# Tuning a minibinder against a bacterial DUF1579 protein

The target, a bacterial DUF1579 domain-containing protein: MRQLLAAALFAALLSPAQAATPAELFDFWIGDWIVTWQNANGSPGRAHNRVGKILDGQVIEENFEGDPASAPRLLGRSLSVLDKAGVWRQAWADNQGGFFALTGSSIGETRIFATDFKPVGEQLNGQRMRFYDIKPDSFNWDWEGSNDGGKTWALLWRLHYQRARS

The starting 90-residue helical minibinder: DELKELIQQAVQLLQAFKNGEVNPFFFAMQYQRLLFEIKQKTDNEEIIKMLEELFDKFEAFIDDPDDDAVDELMDFIDKVISELEEYLKQ

The two are predicted to dock like this:
């Protein structure tokens, strides 16, 4: 007695067309985004983030622009690339003296860019961003810090991204 | 002295944050730097615990910013500013 149905089910479950490739890991991020958050006094924060491919489609460029009323107004740029070793790298720089060199990864459907951990006194400090609840026109984004080498993470900023409608 | 300078910076940062003059990202990054530096300059457990508790309330606000969380954070910021200003008078 043969189970032809079982063989078909195994083939469907193992289809490579269902797996995201390393190069596609951050494709969801490409687009023009309205970014929102809540300030401590209840007022809304808002920014625009333009994310596109440059340099023959090999590099993701981010251009984050806080609205003029956002204080201090954050203006930042990043470049992200899948390097020759197959690892995503990002460099971020901003108008507030921020610079981060980050490595990309994923956990399930969550996408991550994280710094290396750096010894500072007895602490082991690092930061990461997490892209999660990813849908075609929206996602959430958390900026987190750790002072214990990633054993625990403090939430520092939560952004909601909504794809800009044109 | 260095500790009083750091505490003055913390008071200014808390006032700016409370007034909506800085976003949560800027606040969090500067607050964590100041807290770390203050902990290097003093063993005063009351100040350290108070500053750590404020950051716990900030994290709760960021995670779920309902009216109660906002009010609780704002009230605690006022308490912290008052106590730090008393320290600066010494």
């Amino acid at each position: 007695m043969r189970q032809l149905l079982a063989a078909a089910l195994f083939a469907a479950l193992l289809s490579p067309a269902q797996a995201a490739t390393p190069a596609e890991l951050f494709d969801f991020w490409i687009g023009d985004w309205i970014v929102t958050w809540q300030n401590a006094n209840g007022s809304p924060g808002r920014a625009h983030n333009r994310v596109g491919k440059i340099l023959d489609g090999q590099v993701i460029e981010e251009n984050f622009e806080g609205d003029p009323a956002s204080a201090p107004r954050l203006l930042g740029r990043s470049l992200s690339v899948l390097d020759k070793a197959g690892v995503w790298r990002q460099a971020w720089a901003d108008n507030q003296g921020g610079f981060f060199a980050l490595t990309g990864s994923s956990i399930g459907e969550t996408r991550i860019f994280a710094t290396d951990f750096k010894p500072v006194g007895e602490q082991l400090n690092g930061q990461r961003m997490r892209f999660y609840d990813i849908k075609p026109d929206s996602f959430n984004w958390d900026w987190e810090g750790s002072n214990d080498g990633g054993k625990t993470w403090a939430l520092l900023w939560r952004l909601h991204y909504q794809r800009a409608r044109s | 002295d260095e500790l009083k300078e750091l505490i003055q910076q913390a008071v200014q940062l808390l006032q700016a944050f409370k007034n909506g003059e800085v976003n949560p990202f800027f606040f969090a990054m500067q607050y964590q730097r100041l807290l770390f530096e203050i902990k290097q300059k003093t063993d005063n457990e009351e100040i350290i615990k108070m500053l750590e508790e404020l950051f716990d309330k900030f994290e709760a606000f960021i995670d779920d910013p309902d009216d109660d969380a906002v009010d609780e954070l704002m009230d605690f910021i006022d308490k912290v500013i008052s106590e730090l200003e008393e320290y600066l008078k010494q």

The site is a stretch of strands bordered by loops. At the start, binder helix 2 meets target Trp143 and Trp157, helix 3 lies along target Ala154 to Arg158, and helices 1 and 4 touch target Ala40.

Every structure and outcome here is computed; nothing has been measured. Each mutant is built from, and compared with, the best design so far, called the parent.

## 1. Positions 62 and 70

Our model estimates that aspartate in place of Ile62, with isoleucine in place of Val70, sharply diminishes binding. No reliable pose emerges, and the parent stays. Ile62 rests against target Leu155 and Trp157, a greasy patch that may tolerate charge poorly, though the mutations are not separated.

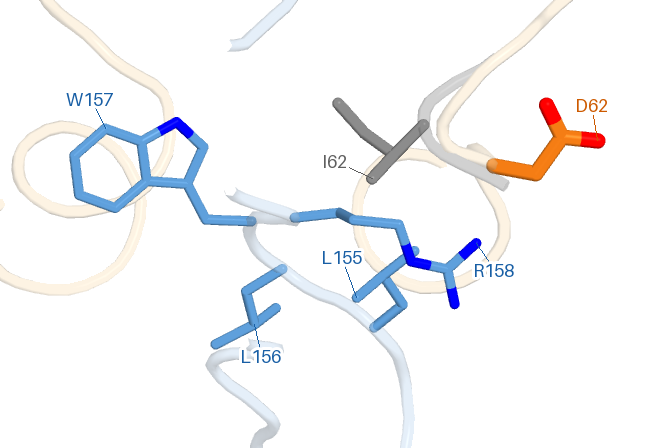
Aspartate in place of Ile62 near target Leu155 and Trp157, with the old side chain gray, the new one orange and target residues blue. Here and below, any dashes link polar atoms that lie close in one sampled model; a bond that most other predictions lack is treated as absent in the text.

## 2. Positions 32, 36 and 68

The binder bearing phenylalanine in place of Gln32, asparagine in place of Phe36 and glutamate in place of Asp68 is predicted to engage the target more tightly. It becomes the parent.

Gln32 only grazed target Leu156, whereas the ring covers target Gly145, Ser146, Ala154 and Leu156. Glycine, lacking a side chain, plausibly leaves it room. Asn36 gives up packing against target Val120 but hydrogen-bonds to target Gln123 and Asn147. Position 68 makes no lasting contact either way.

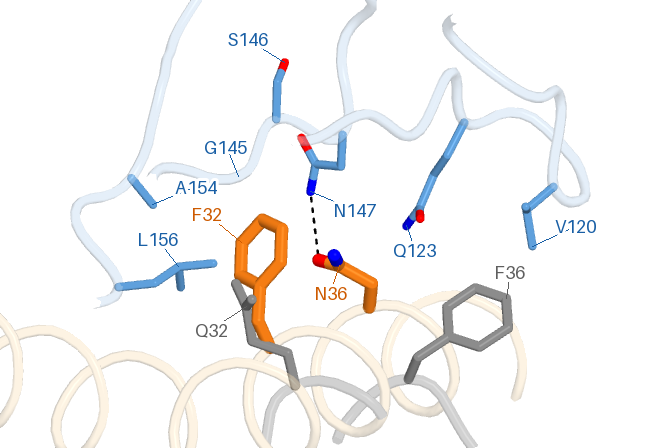
Phenylalanine in place of Gln32 and asparagine in place of Phe36, with target Gln123, Gly145, Asn147 and Leu156.

## 3. Positions 21 and 36

With leucine in place of Glu21 and histidine in place of Asn36, the target is expected to be bound far worse. The mutant cannot be placed with confidence and is dropped. Glu21 merely brushes target Pro72, so a likelier cause is histidine's ring disturbing the hydrogen bonds to target Gln123 and Asn147.

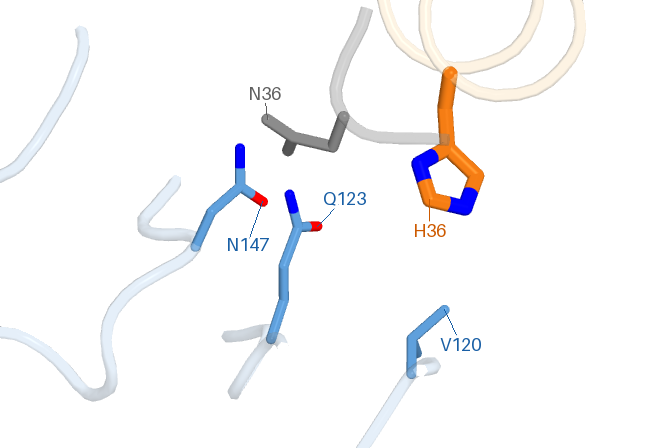
Histidine in place of Asn36, with target Val120, Gln123 and Asn147.

## 4. Positions 25, 32 and 61

With tyrosine in place of Phe25, asparagine in place of Phe32 and serine in place of Phe61, the modelled complex is likely looser. The parent stays.

Tyr25 keeps target Trp143 and Trp157 and adds a hydrogen bond to target Asp94. But Asn32 loses the patch around target Gly145, Ser61 loses target Gln38 to Ala40, and the binder shifts. The lost packing may outweigh the new bond.

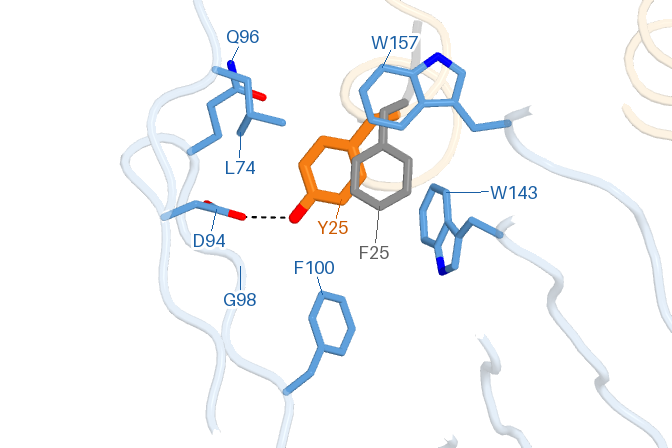
Tyrosine in place of Phe25, with target Asp94, Phe100, Trp143 and Trp157.

## 5. Positions 28, 32 and 55

Within the binder, lysine in place of Ala28, leucine in place of Phe32 and aspartate in place of Phe55 together decrease predicted affinity. None is kept.

Lys28 still meets target Leu156, but Leu32 hardly reaches it, and Asp55 loses target Ala154 and Leu156. The binder moves and its Asn36 loses hydrogen bonds. Stripping nonpolar cover from target Leu156 probably costs it grip.

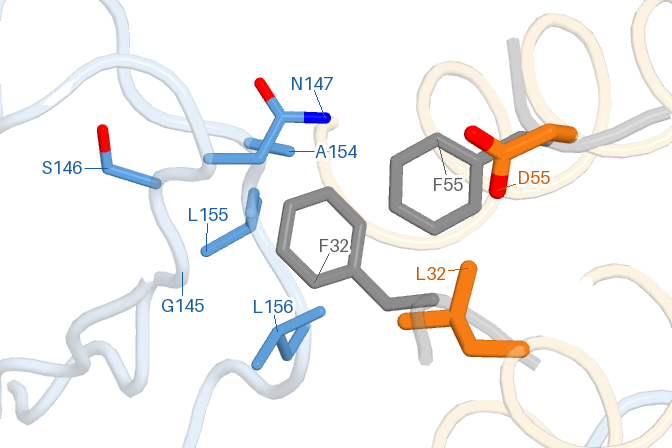
Leucine in place of Phe32 and aspartate in place of Phe55, with target Gly145, Ala154 and Leu156.

## 6. Positions 29 and 70

Our model estimates that serine in place of Met29, with isoleucine in place of Val70, boosts binding. Both carry forward.

Met29 lay against target Phe100 and Trp143; the small serine instead hydrogen-bonds to target Gln127 and Trp143. Binder Phe25 now reaches target Leu74 and Phe100, perhaps using the vacated room. Ile70 touches target Ala40 and Asn41 as valine did, and its presence here points to Asp62 as the trouble in mutant 1.

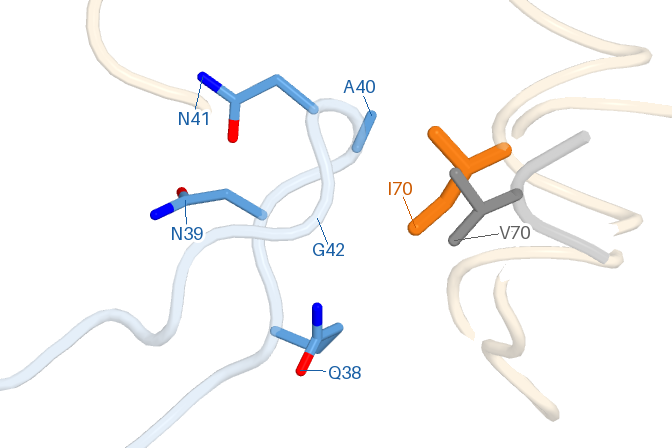
Isoleucine in place of Val70, with target Asn39, Ala40 and Asn41.

## 7. Positions 32 and 70

The binder bearing alanine in place of Phe32 and leucine in place of Ile70 is predicted to engage the target far less tightly. It has no dependable pose and is set aside. A methyl group is unlikely to span target Gly145, Ser146 and Leu156 as the ring does, although Leu70 could also fit poorly beside target Ala40.

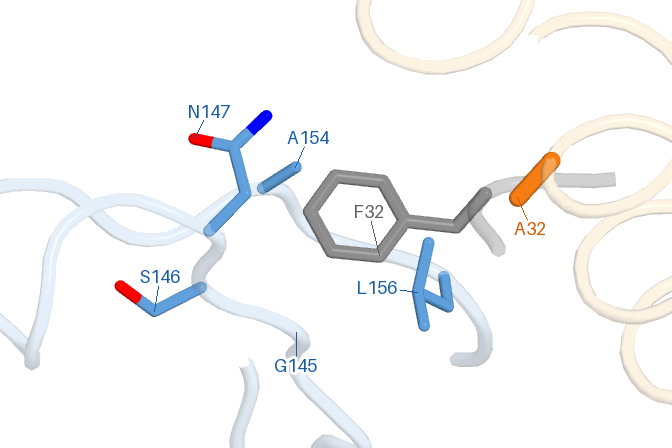
Alanine in place of Phe32, with target Gly145, Ser146 and Leu156.

## 8. Positions 21, 23 and 55

With tryptophan in place of Glu21, lysine in place of Asn23 and leucine in place of Phe55, the target is expected to be bound much worse. The pose is uncertain, and the parent stays. Asn23 nestles against target Leu74 and hydrogen-bonds to target Gln96. Long or bulky side chains may crowd this loop, while Leu55 offers target Ala154 and Leu156 less surface.

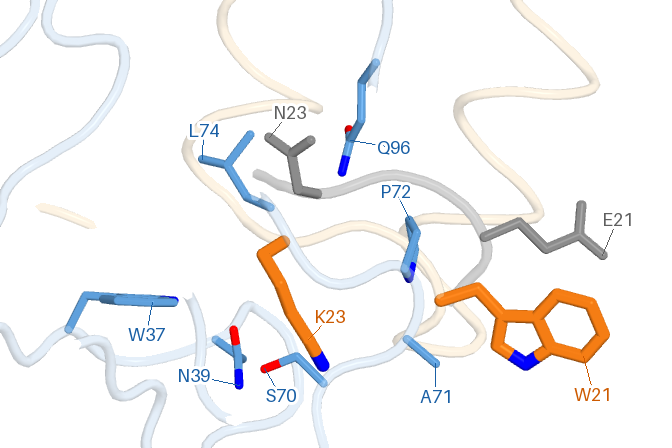
Lysine in place of Asn23 and tryptophan in place of Glu21, with target Pro72, Leu74 and Gln96.

## 9. Position 22

With alanine in place of Val22, the modelled complex is likely tighter, making this the new parent. Both residues only skim target Pro72 and Gln96, so local contacts don't explain it. Elsewhere, binder Phe25 gains target Trp92, Gln40 gains target Val120 and Ile62 gains target Leu156, suggesting a subtle resettling.

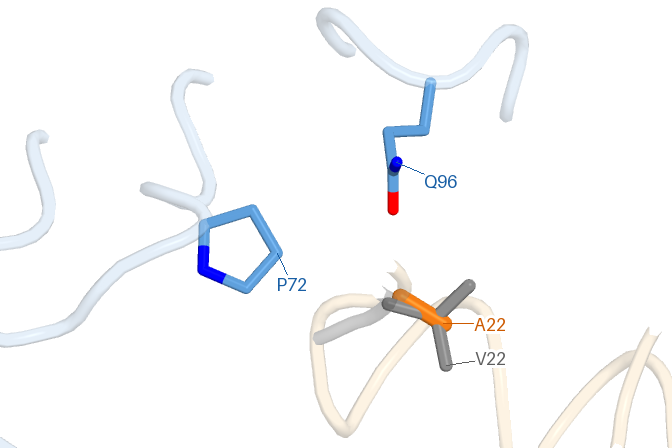
Alanine in place of Val22, with target Pro72 and Gln96.

## 10. Position 24

Within the binder, asparagine in place of Pro24 greatly decreases predicted affinity, so proline stays.

Proline packs against target Trp37 and Trp157. Asparagine keeps Trp157 and hydrogen-bonds to the backbone of target Gln38, but loses Trp37, while binder Phe25 loses target Trp92. Proline's rigid ring probably both suits the tryptophans and steadies the start of helix 2.

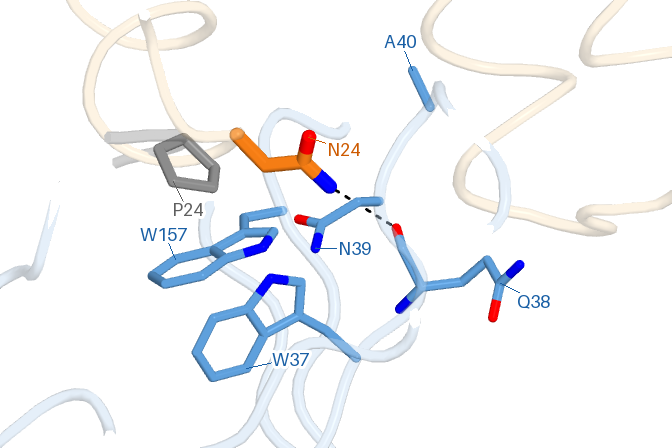
Asparagine in place of Pro24, with target Trp37, Gln38 and Trp157.

## 11. Positions 36, 62 and 67

Our model estimates that serine in place of Asn36, leucine in place of Ile62 and leucine in place of Asp67 together diminish binding greatly. The parent stays.

Ser36 hydrogen-bonds to target Gln123 but appears too short for target Asn147. Leu62 keeps target Leu155 and Leu156 while losing Trp157 and Arg158. Position 67 has no lasting contact before or after.

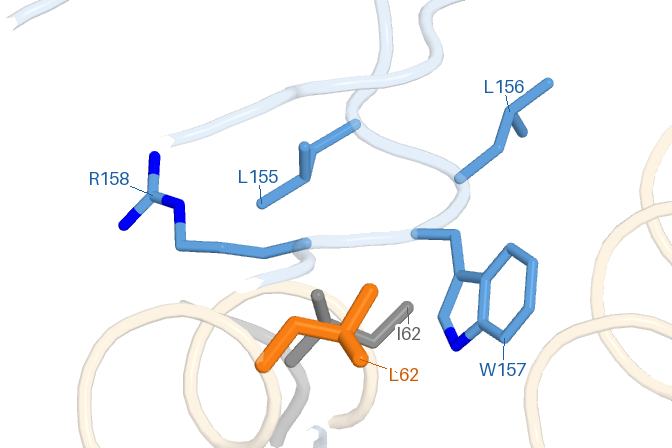
Leucine in place of Ile62, with target Leu155 to Arg158.

## 12. Position 62

The binder bearing alanine in place of Ile62 is predicted to engage the target about as tightly as the parent, which is retained. Of target Leu155 to Arg158, alanine touches only Leu155. Bulk here seems dispensable, so lost packing at 62 is a weak explanation for mutant 11.

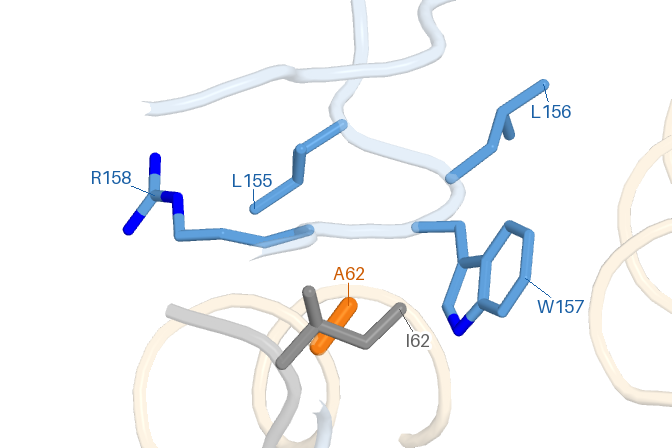
Alanine in place of Ile62, with target Leu155 to Arg158.

## 13. Positions 23, 26 and 55

With threonine in place of Asn23, arginine in place of Phe26 and leucine in place of Phe55, the target is expected to be bound better. All three carry forward.

Thr23 keeps target Pro72, Leu74 and a backbone hydrogen bond to target Gln96, swapping its side-chain bond to Gln96 for packing. Arg26 adds a hydrogen bond to Gln96 that phenylalanine could not make. Leu55 loosens contact with target Ala154 and Leu156, but binder Phe58 now meets Leu156. This makes the loop mutations the stronger suspects in mutant 8.

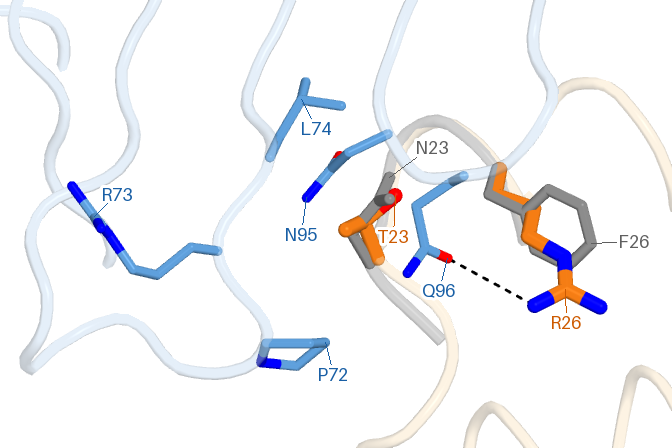
Threonine in place of Asn23 and arginine in place of Phe26, with target Pro72, Leu74 and Gln96.

## 14. Positions 58, 59 and 62

With isoleucine in place of Phe58, glutamine in place of Glu59 and alanine in place of Ile62, the modelled complex is likely tighter. It becomes the parent.

Ile58 keeps target Leu156. Gln59 keeps target Ala154 but loses the hydrogen bond to the target's Leu155 backbone. Ala62 now touches target Leu155, Leu156 and Trp157. Smaller side chains may seat helix 3 more snugly, though Ala62 alone made no predicted difference.

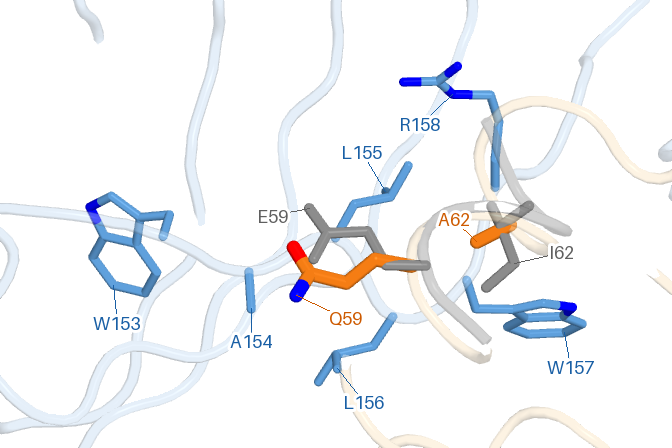
Alanine in place of Ile62 and glutamine in place of Glu59, with target Ala154 to Trp157.

## 15. Positions 33 and 37

Within the binder, tyrosine in place of Arg33 and alanine in place of Glu37 leave predicted affinity about the same. Neither is kept. Both residues at 33 only graze target Gln127, and neither at 37 holds a contact, so these positions look peripheral.

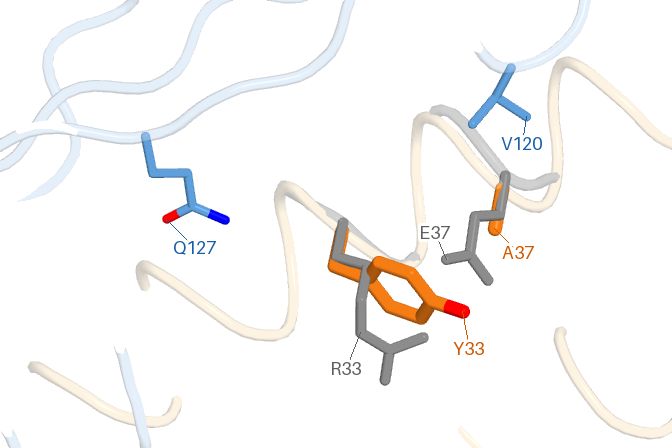
Tyrosine in place of Arg33 and alanine in place of Glu37, with target Val120 and Gln127.

## 16. Positions 25, 26 and 73

Our model estimates that tryptophan in place of Phe25, phenylalanine in place of Arg26 and arginine in place of Leu73 sharply diminish binding. The parent stays.

Trp25 adds target Trp141 and a hydrogen bond to target Asp94. Arg73 hydrogen-bonds to the backbone of target Asn39 and Ala40, where leucine only grazed Ala40. Yet Phe26 and the backbones of binder Glu21 and Thr23 lose their hydrogen bonds to target Gln96. The larger ring may pry that loop away.

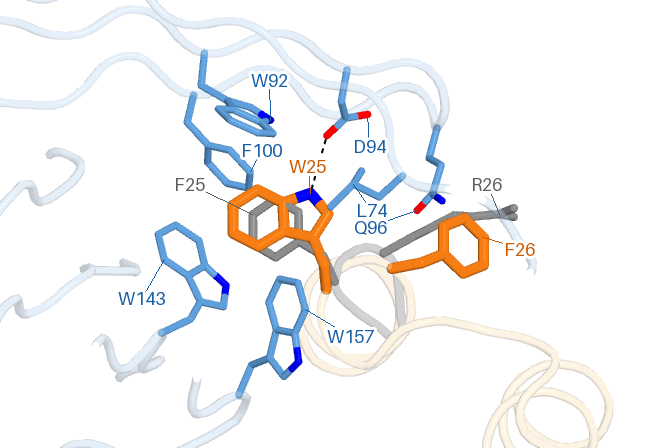
Tryptophan in place of Phe25 and phenylalanine in place of Arg26, with target Trp92, Asp94, Gln96 and Trp143.

## The resulting design

Mutant 14 is the best overall, with a confidently modelled interface and far stronger predicted binding than the start.

Its sequence: DELKELIQQAVQLLQAFKNGEATPFRFASQYFRLLNEIKQKTDNEEIIKMLEELLDKIQAFADDPDDEAIDELMDFIDKVISELEEYLKQ

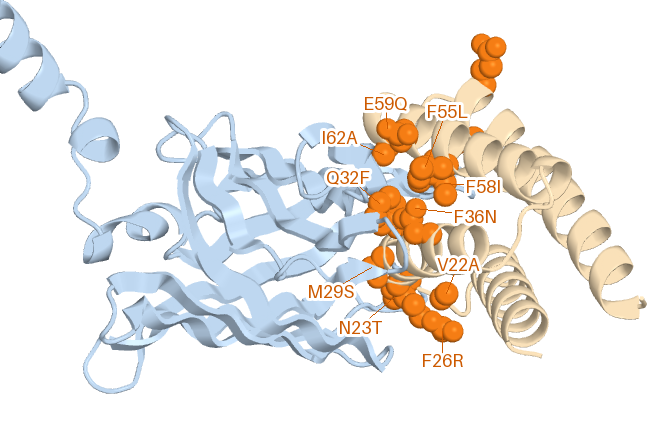
The final complex, with the target pale blue, the binder pale orange and side chains that differ from the start as orange spheres.

## What this target wants

The predictions favor a nonpolar center on helix 2: Pro24 against target Trp157, Phe25 among target Trp92, Phe100, Trp143 and Trp157, and Phe32 over target Gly145 and Leu156. Around it they favor a compact loop with Ala22 and Thr23, a small Ser29, Arg26 hydrogen-bonding to target Gln96, and Asn36 bridging target Gln123 and Asn147.

On helix 3, they favor modest nonpolar residues at 55, 58 and 62 along target Ala154 to Trp157. Asp63 pairs with target Arg158, while Phe61 and Ile70 help cover target Ala40.

They argue against replacing Pro24 with asparagine. Less firmly, since these mutations came in groups, they disfavor enlarging Phe25, shrinking Phe32, replacing Asn36, crowding positions 21 and 23, and putting aspartate at 55 or 62. Here, a new hydrogen bond is not enough to improve predicted binding when established contacts are lost with it.